# Nanobody variants against a bacterial plasmid stabilization protein

The target, a bacterial plasmid stabilization protein or one domain of it: MARHKLEISRTAERQLRKLPADDRRRVARAMVALGDEPHPPGSRKLTGYDDVFRVRVGVYRIIYSVASRTLVIIILKIGHRKDIYR

The starting nanobody, numbered sequentially like the target: EVQLVESGGGLVQPGGSLRLSCAASGFTVGSNYLSWVRQAPGKGLEWIGRIENGGTTNYNPSLKSLVTISRDNSKNTLYLQMNSLRAEDTATYYCAKTLHFEGGGGNDIYLMAYWGQGTTVTVSS

The predicted pose of the binder on its target:
Amino acid sequence: MARHKLEISRTAERQLRKLPADDRRRVARAMVALGDEPHPPGSRKLTGYDDVFRVRVGVYRIIYSVASRTLVIIILKIGHRKDIYR
Amino acid sequence: EVQLVESGGGLVQPGGSLRLSCAASGFTVGSNYLSWVRQAPGKGLEWIGRIENGGTTNYNPSLKSLVTISRDNSKNTLYLQMNSLRAEDTATYYCAKTLHFEGGGGNDIYLMAYWGQGTTVTVSS
């Protein structure tokens, strides 16, 4: 059972739908897994932001927030590692 | 704006029945995957079932005999019928707009991505 409800921003949903099908499935699966464990190995807090993190899925990054008080994760952005930090 | 509003919760006696509603706005219920999920006090989220855009339903096997998911597309509303309720069915019940991604080899991914606020059901004497 997941502890956290997973929400997705409209931006992240559009970005997810643009990925090639195999990449989309891998990224979507990783997003679902965050509901069970919001801080998996390799997750890193983003400097300069409160409660914003990133995880890696191949060449892609998922940027997400964790609201510990309400137990909600919001998927904020998804993108190629070359583009996500601009 | 996607919104989901659950209603119909309340106090019910053991053995009773209850129908929950989920009023949707910002999208068409009949064209989307939707799920019911519950969370008992102090517990994790437990998936109840989903309805697919074509109307096919899928249920958690442990709950299948107790619940029925349906919808009324003219009211843009999803329903959860619950029967033979027990104290262990006490929980907050949520509906969620669910994204569906076809998986290779039938390993489809269902991502409950937009949630309502929930409605609370208490089963007690």

All structures and outcomes here are computed predictions, not measurements.

1. Problem: Do the nanobody edits Leu99Ile and Tyr114His improve binding? Solution: No, they are predicted to be roughly neutral, so the start remains the current lead. Both sit in the binder's CDR3 loop. Ile99 rests against target Glu13 as leucine does, while His114 keeps tyrosine's packing on target Ile8 and its hydrogen bond to Glu13. Binder Trp115 adds a backbone hydrogen bond to target Glu7, with no evident benefit.

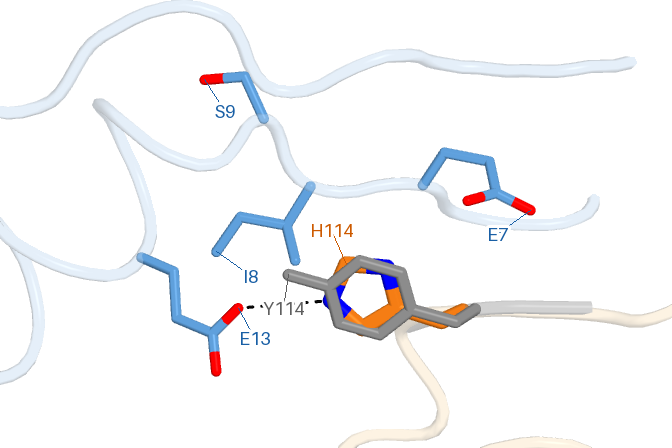
Tyr114His near target Ile8 and Glu13, with the old side chain gray, the new one orange and target residues blue. In every panel, a dashed line is a polar contact in that particular model; some don't hold up in repeat predictions, and the text doesn't count them.

2. Problem: Should I worry about how Leu99His and Ile109Trp affect binding? Solution: Yes, predicted binding is far worse. In the current lead, CDR3's Ile109 lies against the target's helical Arg25, Ala28 and Arg29. The variant cannot be placed reliably. Tryptophan may be too bulky there, though the more polar His99 could also contribute.

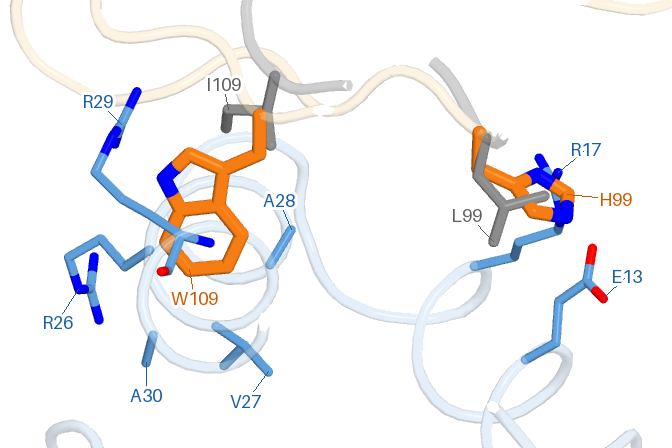
Ile109Trp and Leu99His overlaid on the lead's pose, near target Glu13, Ala28 and Arg29.

3. Problem: How does Leu99Phe with Ile109Gln fare against the current lead? Solution: It is predicted to fare far worse. No dependable binding arrangement emerges. Polar glutamine may be a poor partner for target Ala28 and the hydrocarbon stems of the neighboring arginines, or phenylalanine may crowd target Glu13.

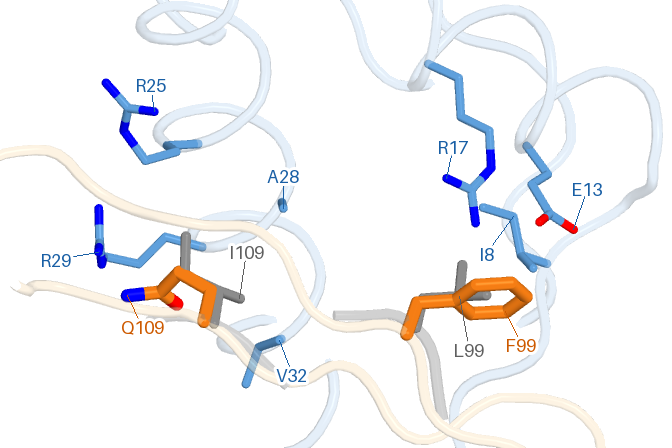
Leu99Phe and Ile109Gln overlaid on the lead's pose, near target Glu13, Arg25, Ala28 and Arg29.

4. Problem: Would Leu99Ile and Ala113Leu make a stronger or weaker binder? Solution: Stronger, by prediction, and both edits carry into the new lead. In CDR3, Ala113 touches target Ile8 and shares a backbone hydrogen bond with it. Leu113 gives up that bond but reaches target Leu6, Ile8 and Met31, while binder Leu111 trades target Leu6 for Ala28. Position 99 loses its steady contact with target Glu13. Fuller coverage of a hydrophobic patch plausibly explains the gain, though neither edit is tested alone.

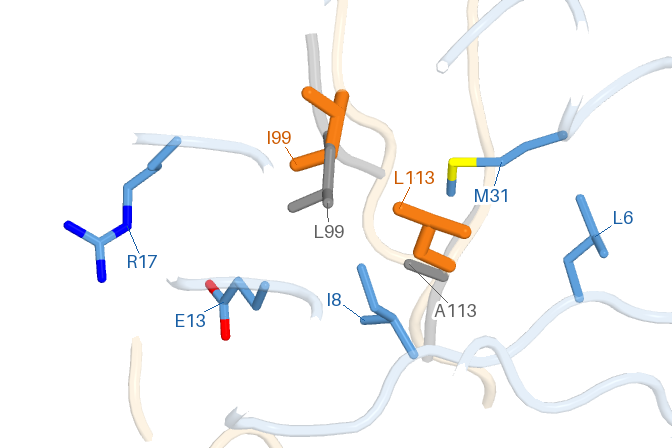
Ala113Leu and Leu99Ile with target Leu6, Ile8, Glu13 and Met31.

5. Problem: Do Ser31Asp and Asn32Asp improve binding? Solution: No, the computed effect is about neutral, and the current lead stays. These CDR1 positions make no lasting target contact before or after. The target is rich in arginine, but the added negative charges probably sit too far away to pair with it.

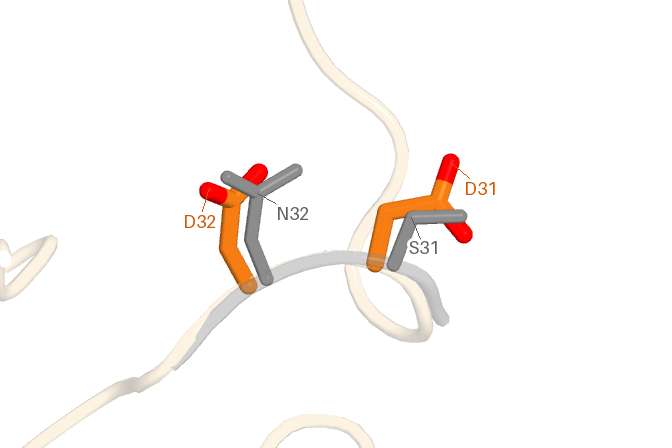
Ser31Asp and Asn32Asp, with no target residue near enough to draw.

6. Problem: Is there reason for concern about Ile109Trp with Tyr114Lys? Solution: Yes, binding is predicted to worsen greatly. The variant's placement is uncertain, so its contacts are unknown. The edits replace both the compact side chain on the target helix and the ring on target Ile8, and either could be costly.

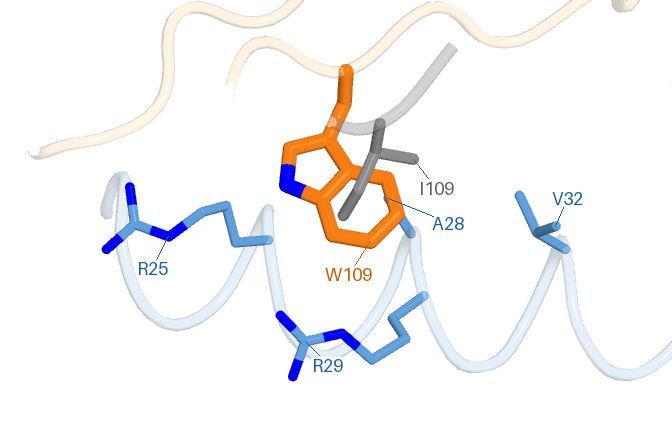
Ile109Trp with target Arg25, Ala28, Arg29 and Val32.

7. Problem: How does Leu111Ile with Tyr114Lys compare with the current lead? Solution: Its predicted binding is worse. CDR3's Leu111 touches target Ala28, Met31 and Val32, whereas isoleucine, which branches nearer the backbone, misses Met31. Lys114 only grazes target Leu6, Glu7 and Ile8, and lacks tyrosine's hydrogen bond to Glu13. These losses seem to outweigh new packing between binder framework Leu45 and target Ala2.

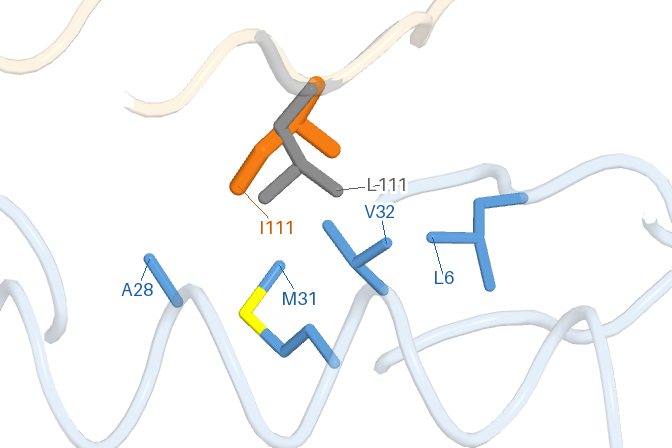
Leu111Ile with target Leu6, Ala28, Met31 and Val32.

8. Problem: With Glu102Pro and Leu113Val, is the binder stronger or weaker? Solution: Neither; modelled binding is comparable, and the current lead stays. CDR3 position 102 just brushes target Arg25 as either residue. Val113 keeps target Ile8 but falls short of Leu6 and Met31. The contacts do not explain why that loss is tolerated.

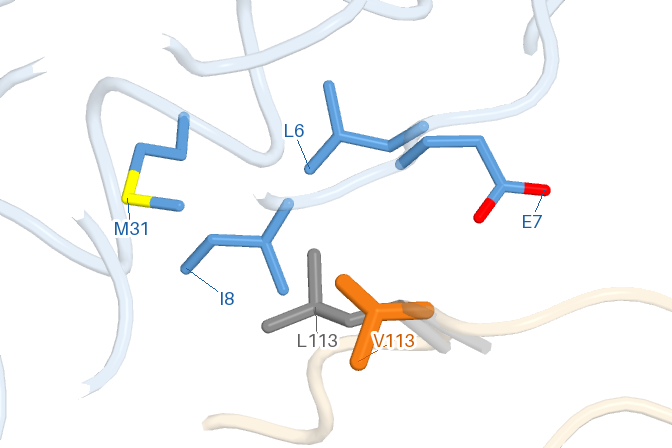
Leu113Val with target Leu6, Ile8 and Met31.

9. Problem: Does pairing Phe101Leu with Leu111Phe improve binding? Solution: No, it makes predicted binding much worse. In the current lead, CDR3's Phe101 lies against target Arg24 and Ala28, and binder Leu111 also meets Ala28. The swap yields no trustworthy complex. Both positions stay hydrophobic, which suggests that shape matters at one or both.

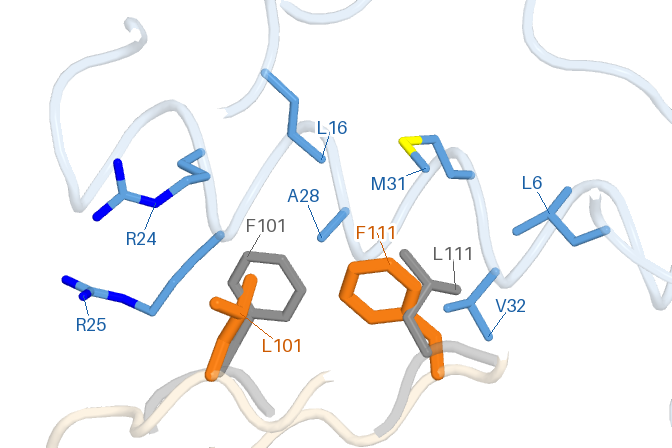
Leu111Phe and Phe101Leu with target Arg24, Ala28, Met31 and Val32.

10. Problem: Should I worry about Gly103Tyr with Leu113Ile? Solution: Yes, binding is expected to weaken. CDR3's Gly103 hardly reaches target Arg25, while tyrosine settles against Arg25 and Arg29. However, Ile113 retains only target Ile8, and binder Leu111 loses target Ala28. Val113 sheds the same contacts as Ile113 in a neutral variant, so the cause may instead be the change around Leu111 or the loss of glycine's flexibility.

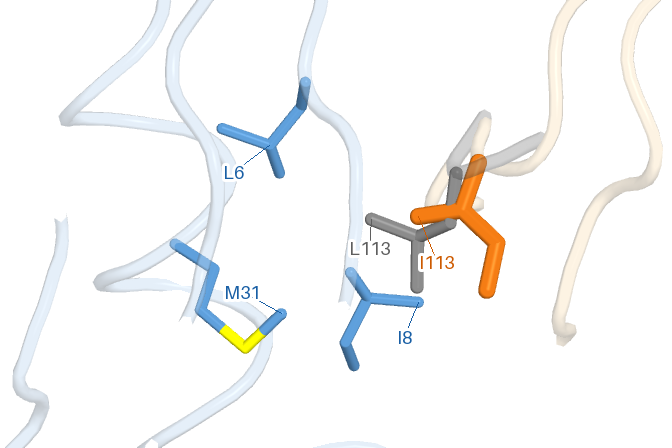
Leu113Ile with target Leu6, Ile8 and Met31.

11. Problem: How does Gly103Asp with Tyr114Asn fare? Solution: Far worse than the current lead, according to the prediction. There is no reliable structure to read new contacts from. Asparagine can form hydrogen bonds but has no ring to cover target Ile8, and aspartate may restrict the loop more than glycine does.

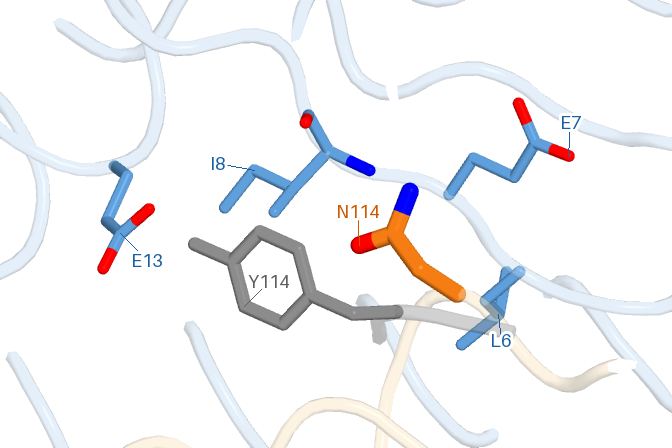
Tyr114Asn with target Leu6, Glu7, Ile8 and Glu13.

12. Problem: Would Thr98Val and Ile109Val give a stronger or weaker binder? Solution: A much weaker one is predicted. CDR3's Thr98 has no consistent target contact, binder Ile109 covers target Arg25, Ala28 and Arg29, and the variant finds no convincing fit. Valine may be too short at 109, or threonine's hydroxyl may help support the loop.

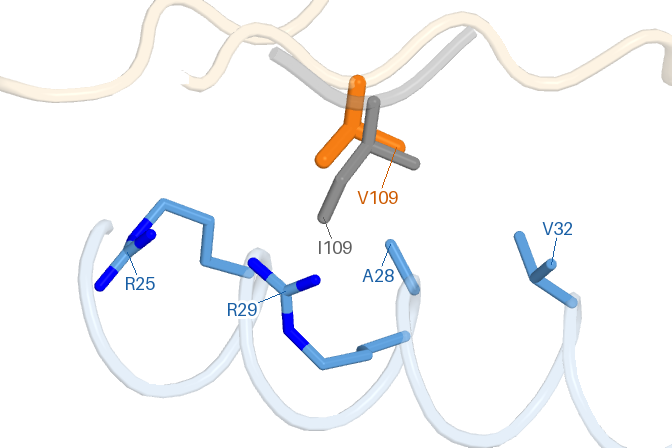
Ile109Val overlaid on the lead's pose, near target Arg25, Ala28 and Arg29.

13. Problem: Do Phe101Ala and Ile109Trp improve binding? Solution: No, computed binding falls sharply. Alanine removes the ring that meets target Arg24 and Ala28, while tryptophan adds bulk along the same helix. A gap beside a crowded spot is plausible, but the variant's position is too uncertain to confirm it.

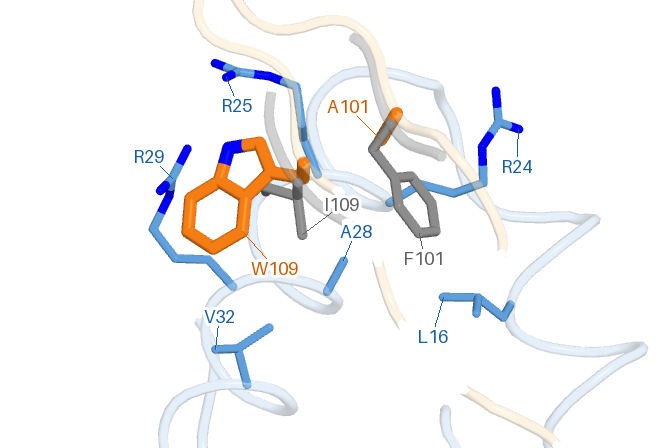
Ile109Trp and Phe101Ala overlaid on the lead's pose, near target Arg24, Ala28 and Arg29.

14. Problem: Is there reason for concern about Ile99Leu with Tyr114Trp? Solution: No, predicted binding improves greatly, and this variant becomes the current lead. The restored Leu99 lightly touches target Leu16, whereas Ile99 has no steady partner. Trp114 keeps the packing on target Ile8 and lies against Glu13 instead of hydrogen bonding to it. The larger ring may bury more surface, though the two edits share the credit.

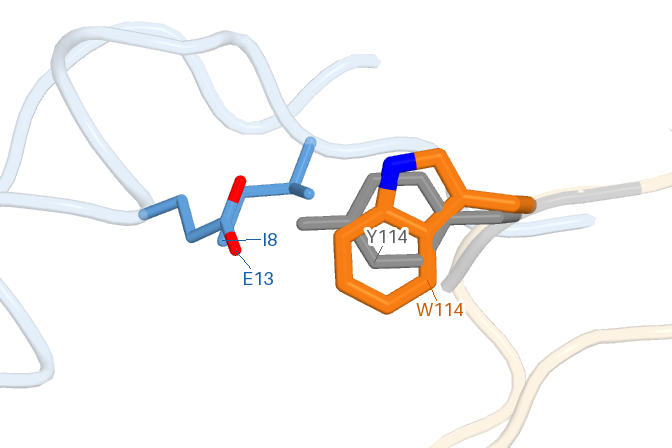
Tyr114Trp with target Ile8 and Glu13.

15. Problem: How does Ile109Asp with Leu113Asp measure up to the current lead? Solution: It is predicted to bind far worse. The nanobody adopts a different pose, with salt bridges from Asp109 to target Arg54, Arg56 and Arg61, and from Asp113 to target Lys77. Their former packing around target Ala28 and Ile8 is gone, probably because burying charges on those surfaces is costly.

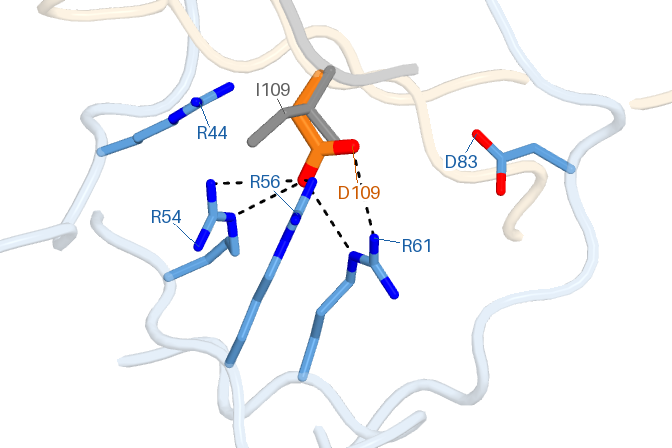
Ile109Asp, with the lead overlaid on the variant's pose, near target Arg54, Arg56 and Arg61.

16. Problem: If Phe101Glu and Ile109Asp are made, is the binder stronger or weaker? Solution: Far weaker, by prediction. In the current lead, Phe101 meets target Leu16, Arg24 and Ala28, and Ile109 meets target Arg25, Ala28 and Arg29. The acidic variant has no credible placement. Despite its arginines, this surface seems to call for nonpolar packing.

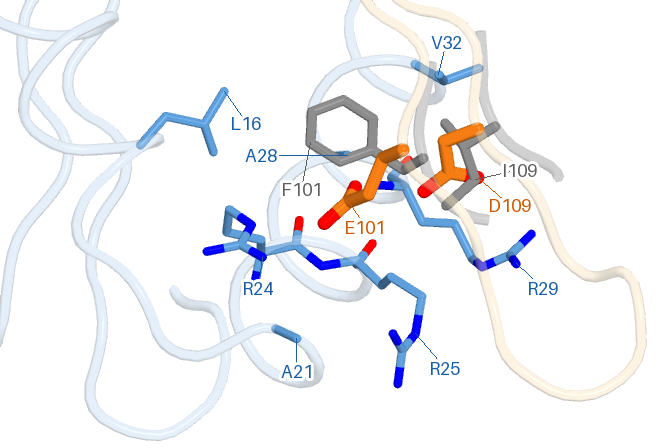
Ile109Asp and Phe101Glu overlaid on the lead's pose, near target Leu16, Arg24, Arg25, Ala28 and Arg29.

The best design overall is variant 14: EVQLVESGGGLVQPGGSLRLSCAASGFTVGSNYLSWVRQAPGKGLEWIGRIENGGTTNYNPSLKSLVTISRDNSKNTLYLQMNSLRAEDTATYYCAKTLHFEGGGGNDIYLMLWWGQGTTVTVSS

It differs from the start by Ala113Leu and Tyr114Trp, and is predicted to bind far better, with a confidently modelled interface.

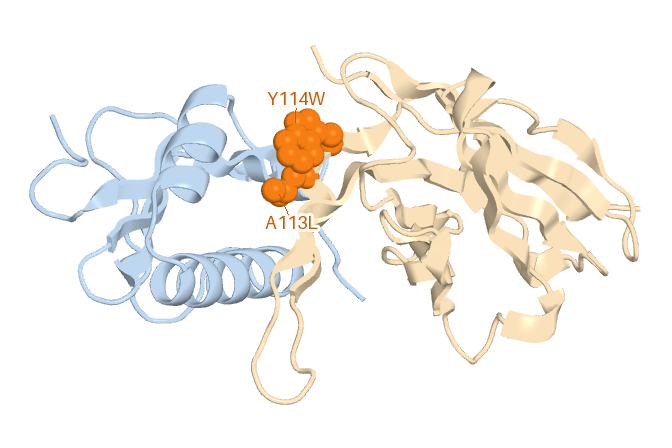
The final complex, with the target pale blue, the binder pale orange, and Ala113Leu and Tyr114Trp as orange spheres.

The predictions favor a binder that covers this target with well-fitted hydrophobic CDR3 side chains. Around target Ala28, that means aromatic Phe101, branched Ile109, and Leu111 reaching Met31 and Val32. Around target Ile8, they favor Leu113, though valine is tolerated in one pairing, and a ring at 114, with tryptophan in the best design. The binder's framework completes the interface: Leu45 and Trp115 hydrogen bond to the backbone of target Ala2 and Leu6 respectively, and Glu46 rests on target Met1.

The predictions argue against putting acids in the packing positions, even beside arginines, and against trading the ring at 114 for lysine or asparagine. Every variant that replaces Phe101 or Ile109 has far worse predicted binding, so although each carries a second edit, both residues look best left in place.